# Side chains of a nanobody against an inhibitor I9 domain

The target is an inhibitor I9 domain-containing protein from the fungal family Agaricaceae, possibly just one domain of it. The site consists of strands and neighbouring loops bearing both hydrophobic and charged side chains.

Target: MLNRYIVVFKETASEGQIEQYIDRLIAEGGKIHANYDALFKGFSAFVPDSLVQLFAQDDLIDYIEADGVVTIQS

Starting nanobody: QVQLQESGGGLVQAGGSLRLSCAASGSIDGVIAMGWYRQAPGKEREFVAGITRVGGTRYADSVKGRFTISRDNDTVYLQMNSLKPEDTAVYYCAAARLSGGGDPPLDLYWGQGTQVTVSS

Structure prediction before any mutation:
């Protein structure tokens, strides 16, 4: 039921804001797969479908895209 | 596979400018970010600038205000102004591409590098 996404933050997002985002994701049943802090700030994560639209509309998010058909059975 | 070809390096006096180009080819669908790293002799490769698929930009502190990254289709440019001798390095183009469900989720690709030498 969870699909994998690449979530890219705007440069203006602080480390603390990103950590709060991760905490919210986990609280809603998501799971972080990998963190990135070079070419872009972001993470790869399994994101519940219910959160994807909220993330896509968030002012801190630059870009979100599905990472293939990878899923976790819930 | 993604192939990256850098160009535009060379010798320039301090205070001068250069513009680097990186043309991407191959399986470039799924490339979510491209950018530049540099490596001076005896030092580790360090991040310089990045640009996302939607145009978001990011810079190392040491180059903010002097370097500008931009993109035109599959080519990424680095405009380097007010160059300093400490900017001397081999500049590498890099691309992050979705692995299509693999682990790790992103594959990194590198160009061959282009030399930038800033003389005092």
């Amino acid at each position: 039921m969870l699909n994998r996404y690449i979530v890219v933050f705007k440069e203006t997002a602080s480390e603390g804001q990103i950590e709060q985002y991760i905490d919210r994701l986990i609280a809603e049943g998501g799971k972080i797969h990998a963190n990135y802090d070079a070419l872009f700030k972001g993470f790869s994560a399994f994101v519940p479908d219910s959160l994807v639209q909220l993330f896509a509309q968030d002012d801190l998010i630059d870009y979100i895209e599905a990472d293939g058909v990878v899923t976790i059975q819930s | 596979q993604v192939q990256l070809q850098e160009s535009g390096g060379g010798l320039v006096q301090a205070g001068g400018s250069l513009r680097l180009s990186c043309a991407a080819s191959g399986s470039i669908d799924g490339v979510i970010a491209m950018g530049w790293y540099r490596q001076a002799p005896g030092k580790e490769r360090e991040f310089v600038a990045g640009i996302t698929r939607v145009g978001g930009t990011r810079y190392a502190d040491s180059v903010k205000g002097r370097f500008t990254i931009s993109r035109d289709n599959d080519t990424v440019y680095l405009q380097m102004n007010s160059l300093k001798p400490e900017d001397t390095a081999v500049y590498y183009c890099a691309a992050a591409r979705l692995s299509g469900g693999g682990d790790p989720p992103l594959d990194l690709y590198w160009g061959q590098g282009t030399q930038v030498t800033v003389s005092s």

Every structure and binding outcome here is computed rather than measured. Numbering is sequential along each chain, not by an antibody scheme. Each round makes replacements in the running best, initially the starting nanobody, and is judged against it.

## Round 1: p.Thr57Arg

Would you expect p.Thr57Arg to help this binder engage the target?

Result: No, predicted engagement seems unaffected, and we keep threonine. Both side chains at this CDR2 position only graze target Glu11, so the added positive charge forms no salt bridge.

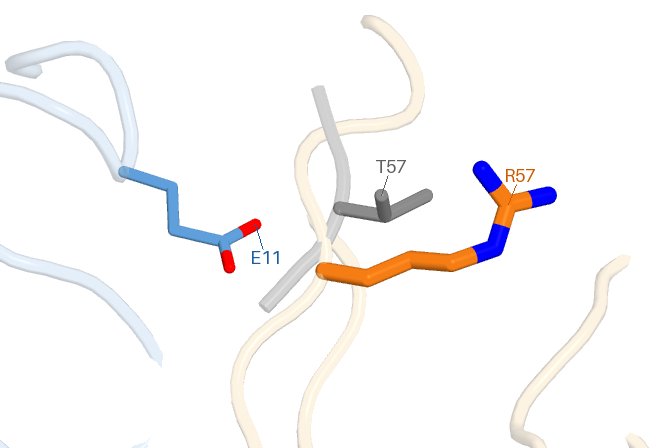
p.Thr57Arg beside target Glu11, with the old side chain gray, the new one orange and target residues blue. Only one of the repeated predictions is pictured each time, with dashes for its possible hydrogen bonds; the discussion ignores those that don't recur across predictions.

## Round 2: p.Asp103Asn

Is the p.Asp103Asn variant better, worse or the same for binding?

Result: About the same, as modelled, so aspartate stays. In CDR3, Asp103 hydrogen-bonds to target His33. Asparagine keeps that bond and adds one to target Arg4, suggesting that the negative charge is dispensable.

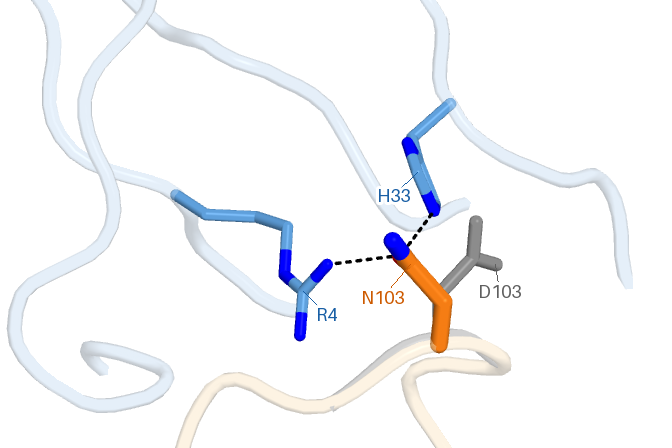
p.Asp103Asn with target Arg4 and His33.

## Round 3: p.Gly50Val

Does p.Gly50Val improve binding?

Result: No, predicted binding worsens, and glycine stays. Gly50 in CDR2 lies at the edge of target Leu39, and with valine the binder has no reliable placement. A branched side chain probably lacks room here.

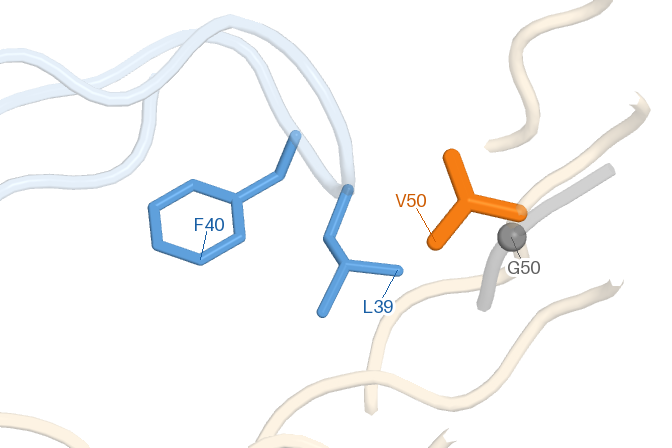
p.Gly50Val near target Leu39 and Phe40.

## Round 4: p.Ala94Val

How would you characterise the outcome of p.Ala94Val?

Result: Predicted binding is essentially unchanged, so we retain alanine. At the base of CDR3, valine turns a glancing contact with target Leu39 into packing. The hydrophobic match seems tolerated but brings no clear benefit.

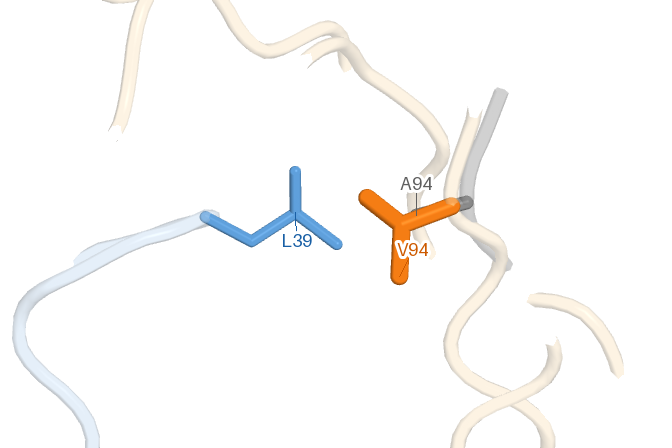
p.Ala94Val beside target Leu39.

## Round 5: p.Ile32Asp

Does p.Ile32Asp push affinity up or down?

Result: Down, by prediction, and isoleucine stays. Ile32 in CDR1 rests against target Phe40 and Tyr63, whereas aspartate meets target Ile6. A carboxylate probably suits these nonpolar surroundings poorly. Binder Ala33 picks up Phe40, but links to target Asp37, His33 and Arg4 are lost elsewhere.

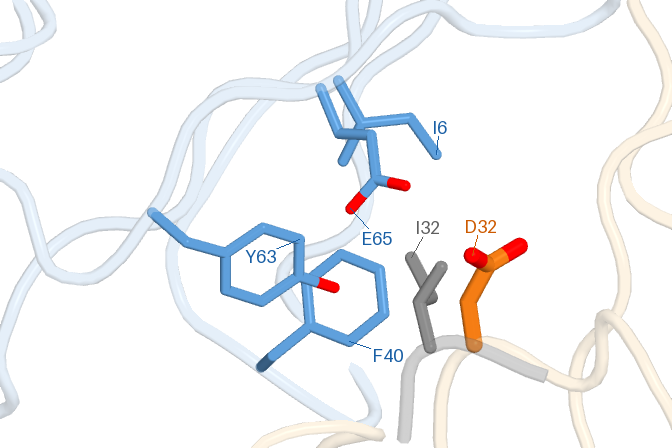
p.Ile32Asp among target Ile6, Phe40, Tyr63 and Glu65.

## Round 6: p.Gly100His + p.Asp103Ser + p.Pro105Ser

Would you estimate that p.Gly100His + p.Asp103Ser + p.Pro105Ser improves, impairs or maintains binding?

Result: It likely impairs predicted binding and is dropped. In CDR3, Gly100 skims target Asp67, Asp103 bonds to target His33, and Pro105 nestles against target Arg4, His33 and Ser44. The variant finds no dependable pose. Losing proline's rigid ring may matter, but no replacement is isolated.

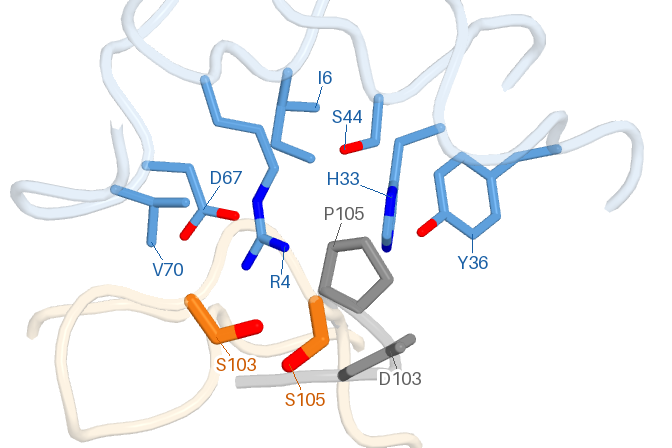
p.Pro105Ser + p.Asp103Ser laid onto the earlier pose, near target Arg4, His33 and Ser44.

## Round 7: p.Arg58Lys + p.Gly102Pro + p.Leu108Glu

Would you expect p.Arg58Lys + p.Gly102Pro + p.Leu108Glu to help engagement?

Result: Yes, it is predicted to help, and it becomes the running best. Lys58 in CDR2 keeps arginine's salt bridge to target Asp37 but gives up the one to target Glu11. That glutamate now pairs with binder Lys64 and bonds to the backbone of binder Tyr59.

In CDR3, Pro102 preserves glycine's backbone bond to target Arg4 and may stiffen the loop. Position 108 has no lasting target contact before or after. Credit belongs to the set.

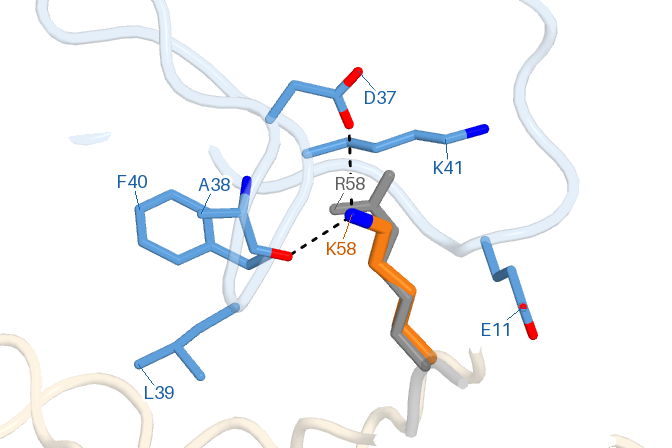
p.Arg58Lys with target Glu11, Asp37, Ala38, Phe40 and Lys41.

## Round 8: p.Asp29Ser + p.Thr52Asn + p.Leu98His

Is p.Asp29Ser + p.Thr52Asn + p.Leu98His better, worse or the same for binding?

Result: Better, as modelled, and all are carried forward. Asn52 in CDR2 keeps threonine's hydrogen bond to target Asp62 and adds packing against target Val8 and Tyr63. His98 in CDR3 contacts target Ile6 and Asp67, as leucine does, while its polar ring also bonds to target Glu65. Either gain could contribute. Position 29 in CDR1 remains without steady contact.

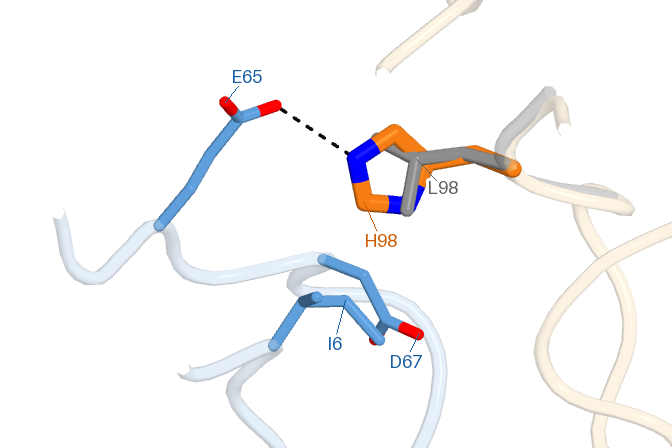
p.Leu98His with target Ile6, Glu65 and Asp67.

## Round 9: p.Gly56Tyr + p.Asp103Trp + p.Pro105Asp

Does p.Gly56Tyr + p.Asp103Trp + p.Pro105Asp improve binding?

Result: No, predicted binding is far worse, and we discard it. No trustworthy pose emerges. Large rings replace Gly56, near target Asp62, and Asp103, the partner of target His33, while a charge replaces the snug Pro105. Crowding or lost packing could be responsible.

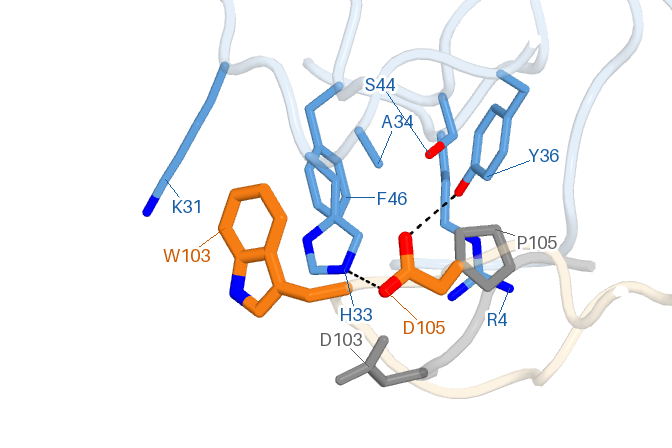
p.Pro105Asp + p.Asp103Trp near target Arg4, His33, Ala34 and Ser44.

## Round 10: p.Lys58Tyr + p.Pro102Ser + p.Pro105Gln

How would you characterise p.Lys58Tyr + p.Pro102Ser + p.Pro105Gln?

Result: Predicted binding is impaired, so the running best stands. Tyr58 bonds to the backbone of target Phe9 but cannot replace lysine's salt bridge to target Asp37. Ser102 loses the backbone bond to target Arg4, and Gln105 makes no steady contact. Removing these prolines may loosen CDR3.

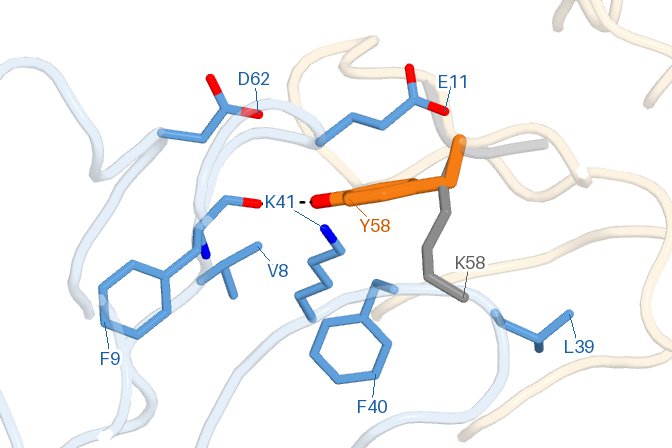
p.Lys58Tyr with target Phe9, Glu11, Phe40 and Lys41.

## Round 11: p.Ile51Glu + p.Ala94Arg + p.Leu106Asp

Does p.Ile51Glu + p.Ala94Arg + p.Leu106Asp push affinity up or down?

Result: Sharply down, by prediction, and it is dropped. Ile51 brushes target Leu39, Ala94 packs against it, and CDR3's Leu106 lies among target Ile6, Tyr36 and Phe40. With charges at these positions the binder has no convincing pose, plausibly because burying charge is costly.

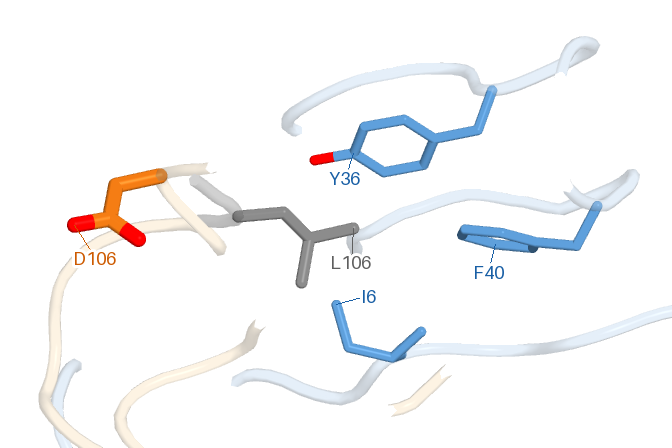
p.Leu106Asp laid onto the earlier pose, with target Ile6, Tyr36 and Phe40.

## Round 12: p.Gly35Tyr

Would you estimate that p.Gly35Tyr improves, impairs or maintains binding?

Result: It likely impairs predicted binding severely, and glycine stays. Gly35 in CDR1 scarcely meets target Leu39, yet tyrosine leaves the complex without a settled arrangement. Glycine may be providing the space that Leu39 needs.

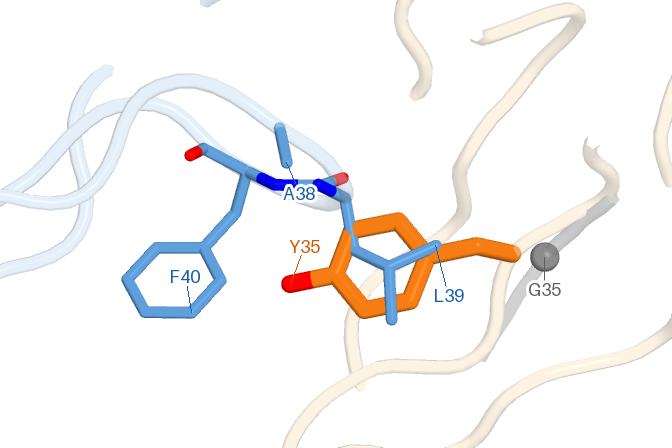
p.Gly35Tyr laid onto the earlier pose, near target Ala38, Leu39 and Phe40.

## Round 13: p.Lys58Arg + p.His98Arg + p.Gly101Ser

Would you expect p.Lys58Arg + p.His98Arg + p.Gly101Ser to help engagement?

Result: No, predicted engagement seems unaffected, and the running best stands. Arg58 regains its bridge to target Glu11 but sits near the like charge of target Lys41, while binder Tyr59 and Lys64 lose their bonds to Glu11. Arg98 forms a salt bridge with target Glu65 but leaves target Ile6. Ser101 keeps glycine's backbone bond to target Arg4. Gains and losses may cancel.

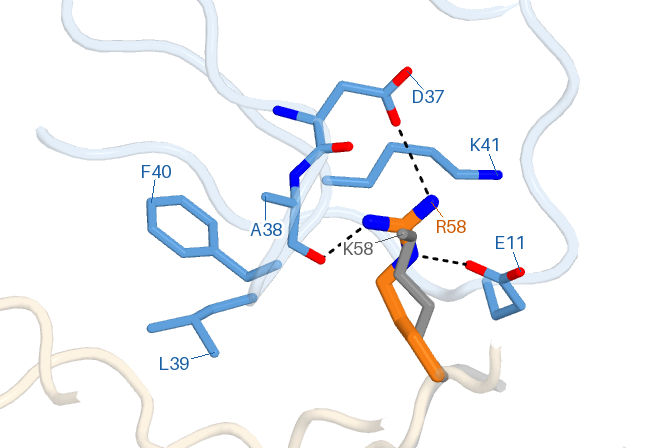
p.Lys58Arg with target Glu11, Asp37, Phe40 and Lys41.

## Round 14: p.Arg53Lys

Is p.Arg53Lys better, worse or the same for binding?

Result: Better, as modelled, and it becomes the running best. Lysine in CDR2 retains arginine's packing against target Tyr63 and its salt bridge to target Glu65, and now also lies against that glutamate. Its slimmer tip may fit more closely, though the contacts differ little.

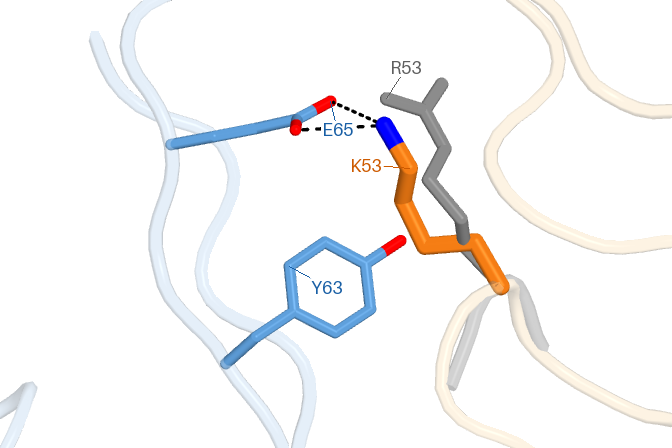
p.Arg53Lys with target Tyr63 and Glu65.

## Round 15: p.Ala33Phe + p.Gly50Lys + p.His98Tyr

Does p.Ala33Phe + p.Gly50Lys + p.His98Tyr improve binding?

Result: No, predicted binding is far worse, and we discard it. Larger side chains replace Ala33 against target Phe40, Gly50 beside target Leu39, and His98, which bonds to target Glu65. No reliable pose remains. Crowding at position 50 would echo round 3, although the others may contribute.

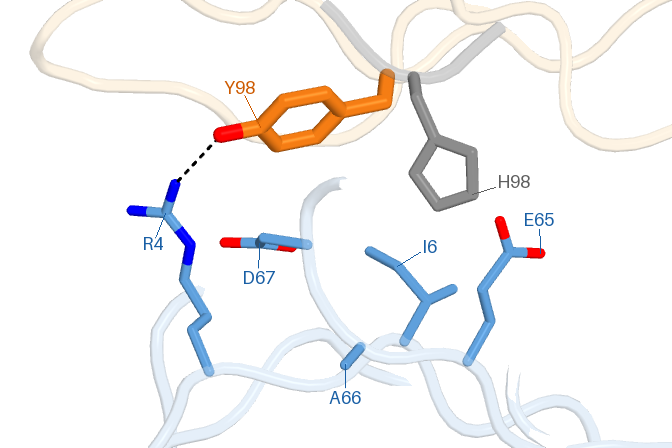
p.His98Tyr near target Ile6, Glu65 and Asp67.

## Round 16: p.Gly101Asp + p.Pro105Glu + p.Leu106Tyr

How would you characterise p.Gly101Asp + p.Pro105Glu + p.Leu106Tyr?

Result: Predicted binding is greatly impaired, so none is kept. Asp101 loses the backbone bond to target Arg4, and Glu105 only skims a surface that proline packs against. Tyr106 retains target Tyr36 but not Ile6 or Phe40. With binder Asp103 also releasing target His33, CDR3 appears to lose its seat.

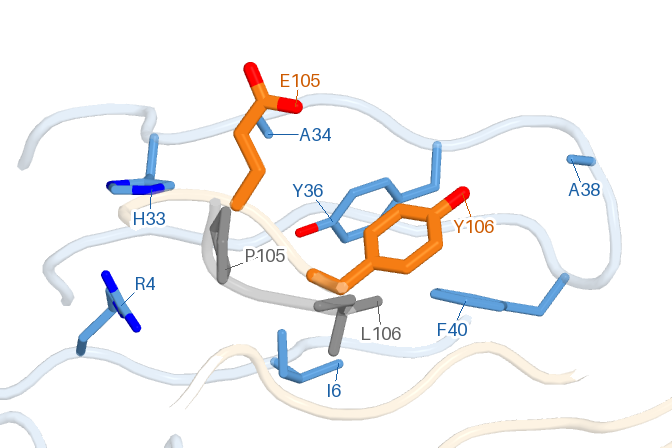
p.Pro105Glu + p.Leu106Tyr near target Arg4, Ile6, His33, Tyr36 and Phe40.

## Round 17: p.Gly35Phe + p.Tyr59His + p.Pro102Glu

Does p.Gly35Phe + p.Tyr59His + p.Pro102Glu push affinity up or down?

Result: Far down, by prediction, and it is dropped. Tyr59 and Pro102 make backbone bonds to target Glu11 and Arg4 respectively, but the variant cannot be placed with confidence. Given round 12, a ring at position 35, beside target Leu39, is a likely cause.

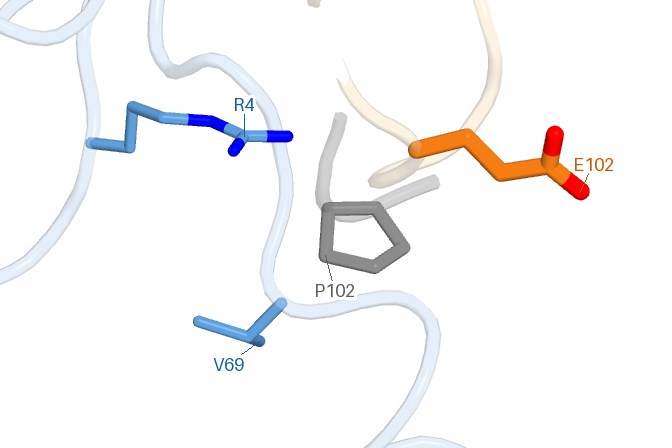
p.Pro102Glu near target Arg4 and Val69.

## Round 18: p.Gly101Asp + p.Pro102Ser + p.Asp103Glu

Would you estimate that p.Gly101Asp + p.Pro102Ser + p.Asp103Glu improves, impairs or maintains binding?

Result: It likely impairs predicted binding greatly, and the running best stands. Glu103 keeps the bond to target His33 and gains a salt bridge to target Arg4, whose backbone partner becomes binder Gly100. However, positions 101 and 102 lose their bonds to Arg4, and Pro105 slips off it. Loop shape seems to count for more than the new charge pair.

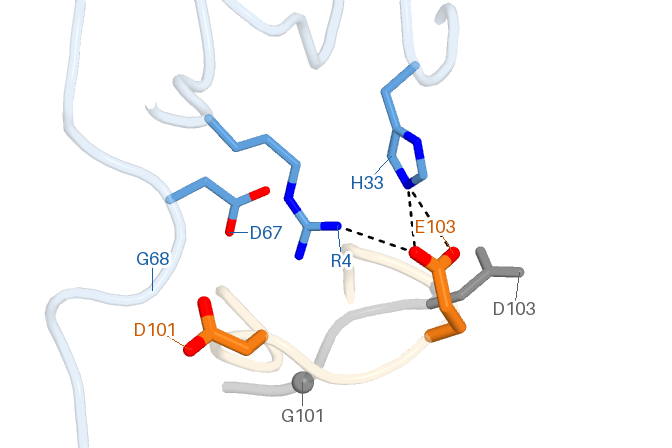
p.Gly101Asp + p.Asp103Glu with target Arg4, His33, Asp67 and Gly68.

## Round 19: p.Ala33Gly + p.Lys58Tyr + p.Tyr59Lys

Would you expect p.Ala33Gly + p.Lys58Tyr + p.Tyr59Lys to help engagement?

Result: No, it is predicted to hinder engagement strongly and is dropped. Gly33 lacks the methyl group that meets target Phe40. Tyr58 again trades its links to target Asp37 and Ala38 for a bond to the backbone of target Phe9. Lys59 preserves the backbone bond to target Glu11. The lost packing and salt bridge may both matter.

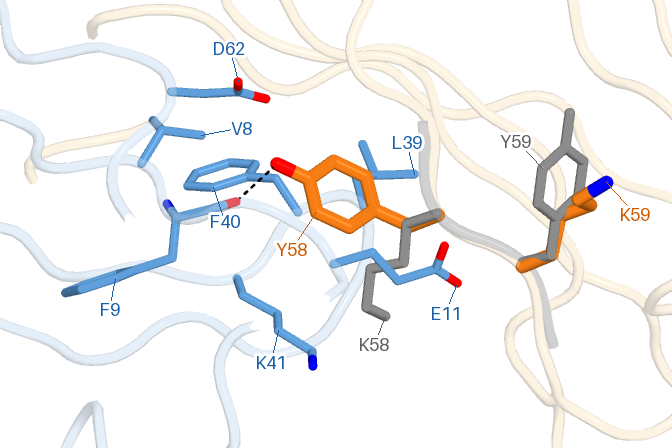
p.Lys58Tyr + p.Tyr59Lys near target Phe9, Glu11, Phe40 and Lys41.

## What this target wants

The overall best comes from round 14 and carries p.Asp29Ser + p.Thr52Asn + p.Arg53Lys + p.Arg58Lys + p.Leu98His + p.Gly102Pro + p.Leu108Glu. It is predicted to bind far better than the start, with moderate confidence in the modelled interface.

Final nanobody: QVQLQESGGGLVQAGGSLRLSCAASGSISGVIAMGWYRQAPGKEREFVAGINKVGGTKYADSVKGRFTISRDNDTVYLQMNSLKPEDTAVYYCAAARHSGGPDPPLDEYWGQGTQVTVSS

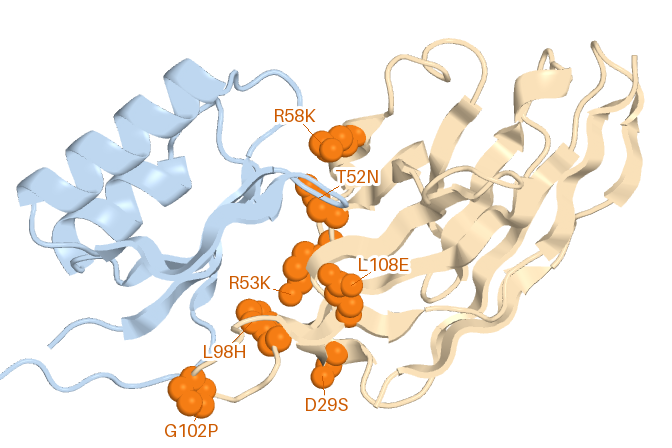
The final complex, with the target pale blue, the binder pale orange and side chains that differ from the start as orange spheres.

The predictions favor nonpolar cover for target Ile6, Leu39 and Phe40, supplied by binder Ile32, Ala33, Ala94, Leu106 and the framework's Tyr37 and Phe47. They favor glycine at binder positions 35 and 50, apparently to leave room.

For the target's acidic residues, they favor positive or hydrogen-bonding partners on the binder: Lys53 and His98 for Glu65, Lys58 for Asp37, Lys64 for Glu11, and Asn52 for Asp62. Around target Arg4 and His33, they favor a CDR3 with backbone bonds from Gly101 and Pro102, a small polar side chain at 103, and proline at 105.

The predictions argue against bulk at binder positions 35 and 50 and against charge in the hydrophobic patch. Variants that replace Pro105 or put tyrosine at 58 also fare poorly, though those replacements always come with others.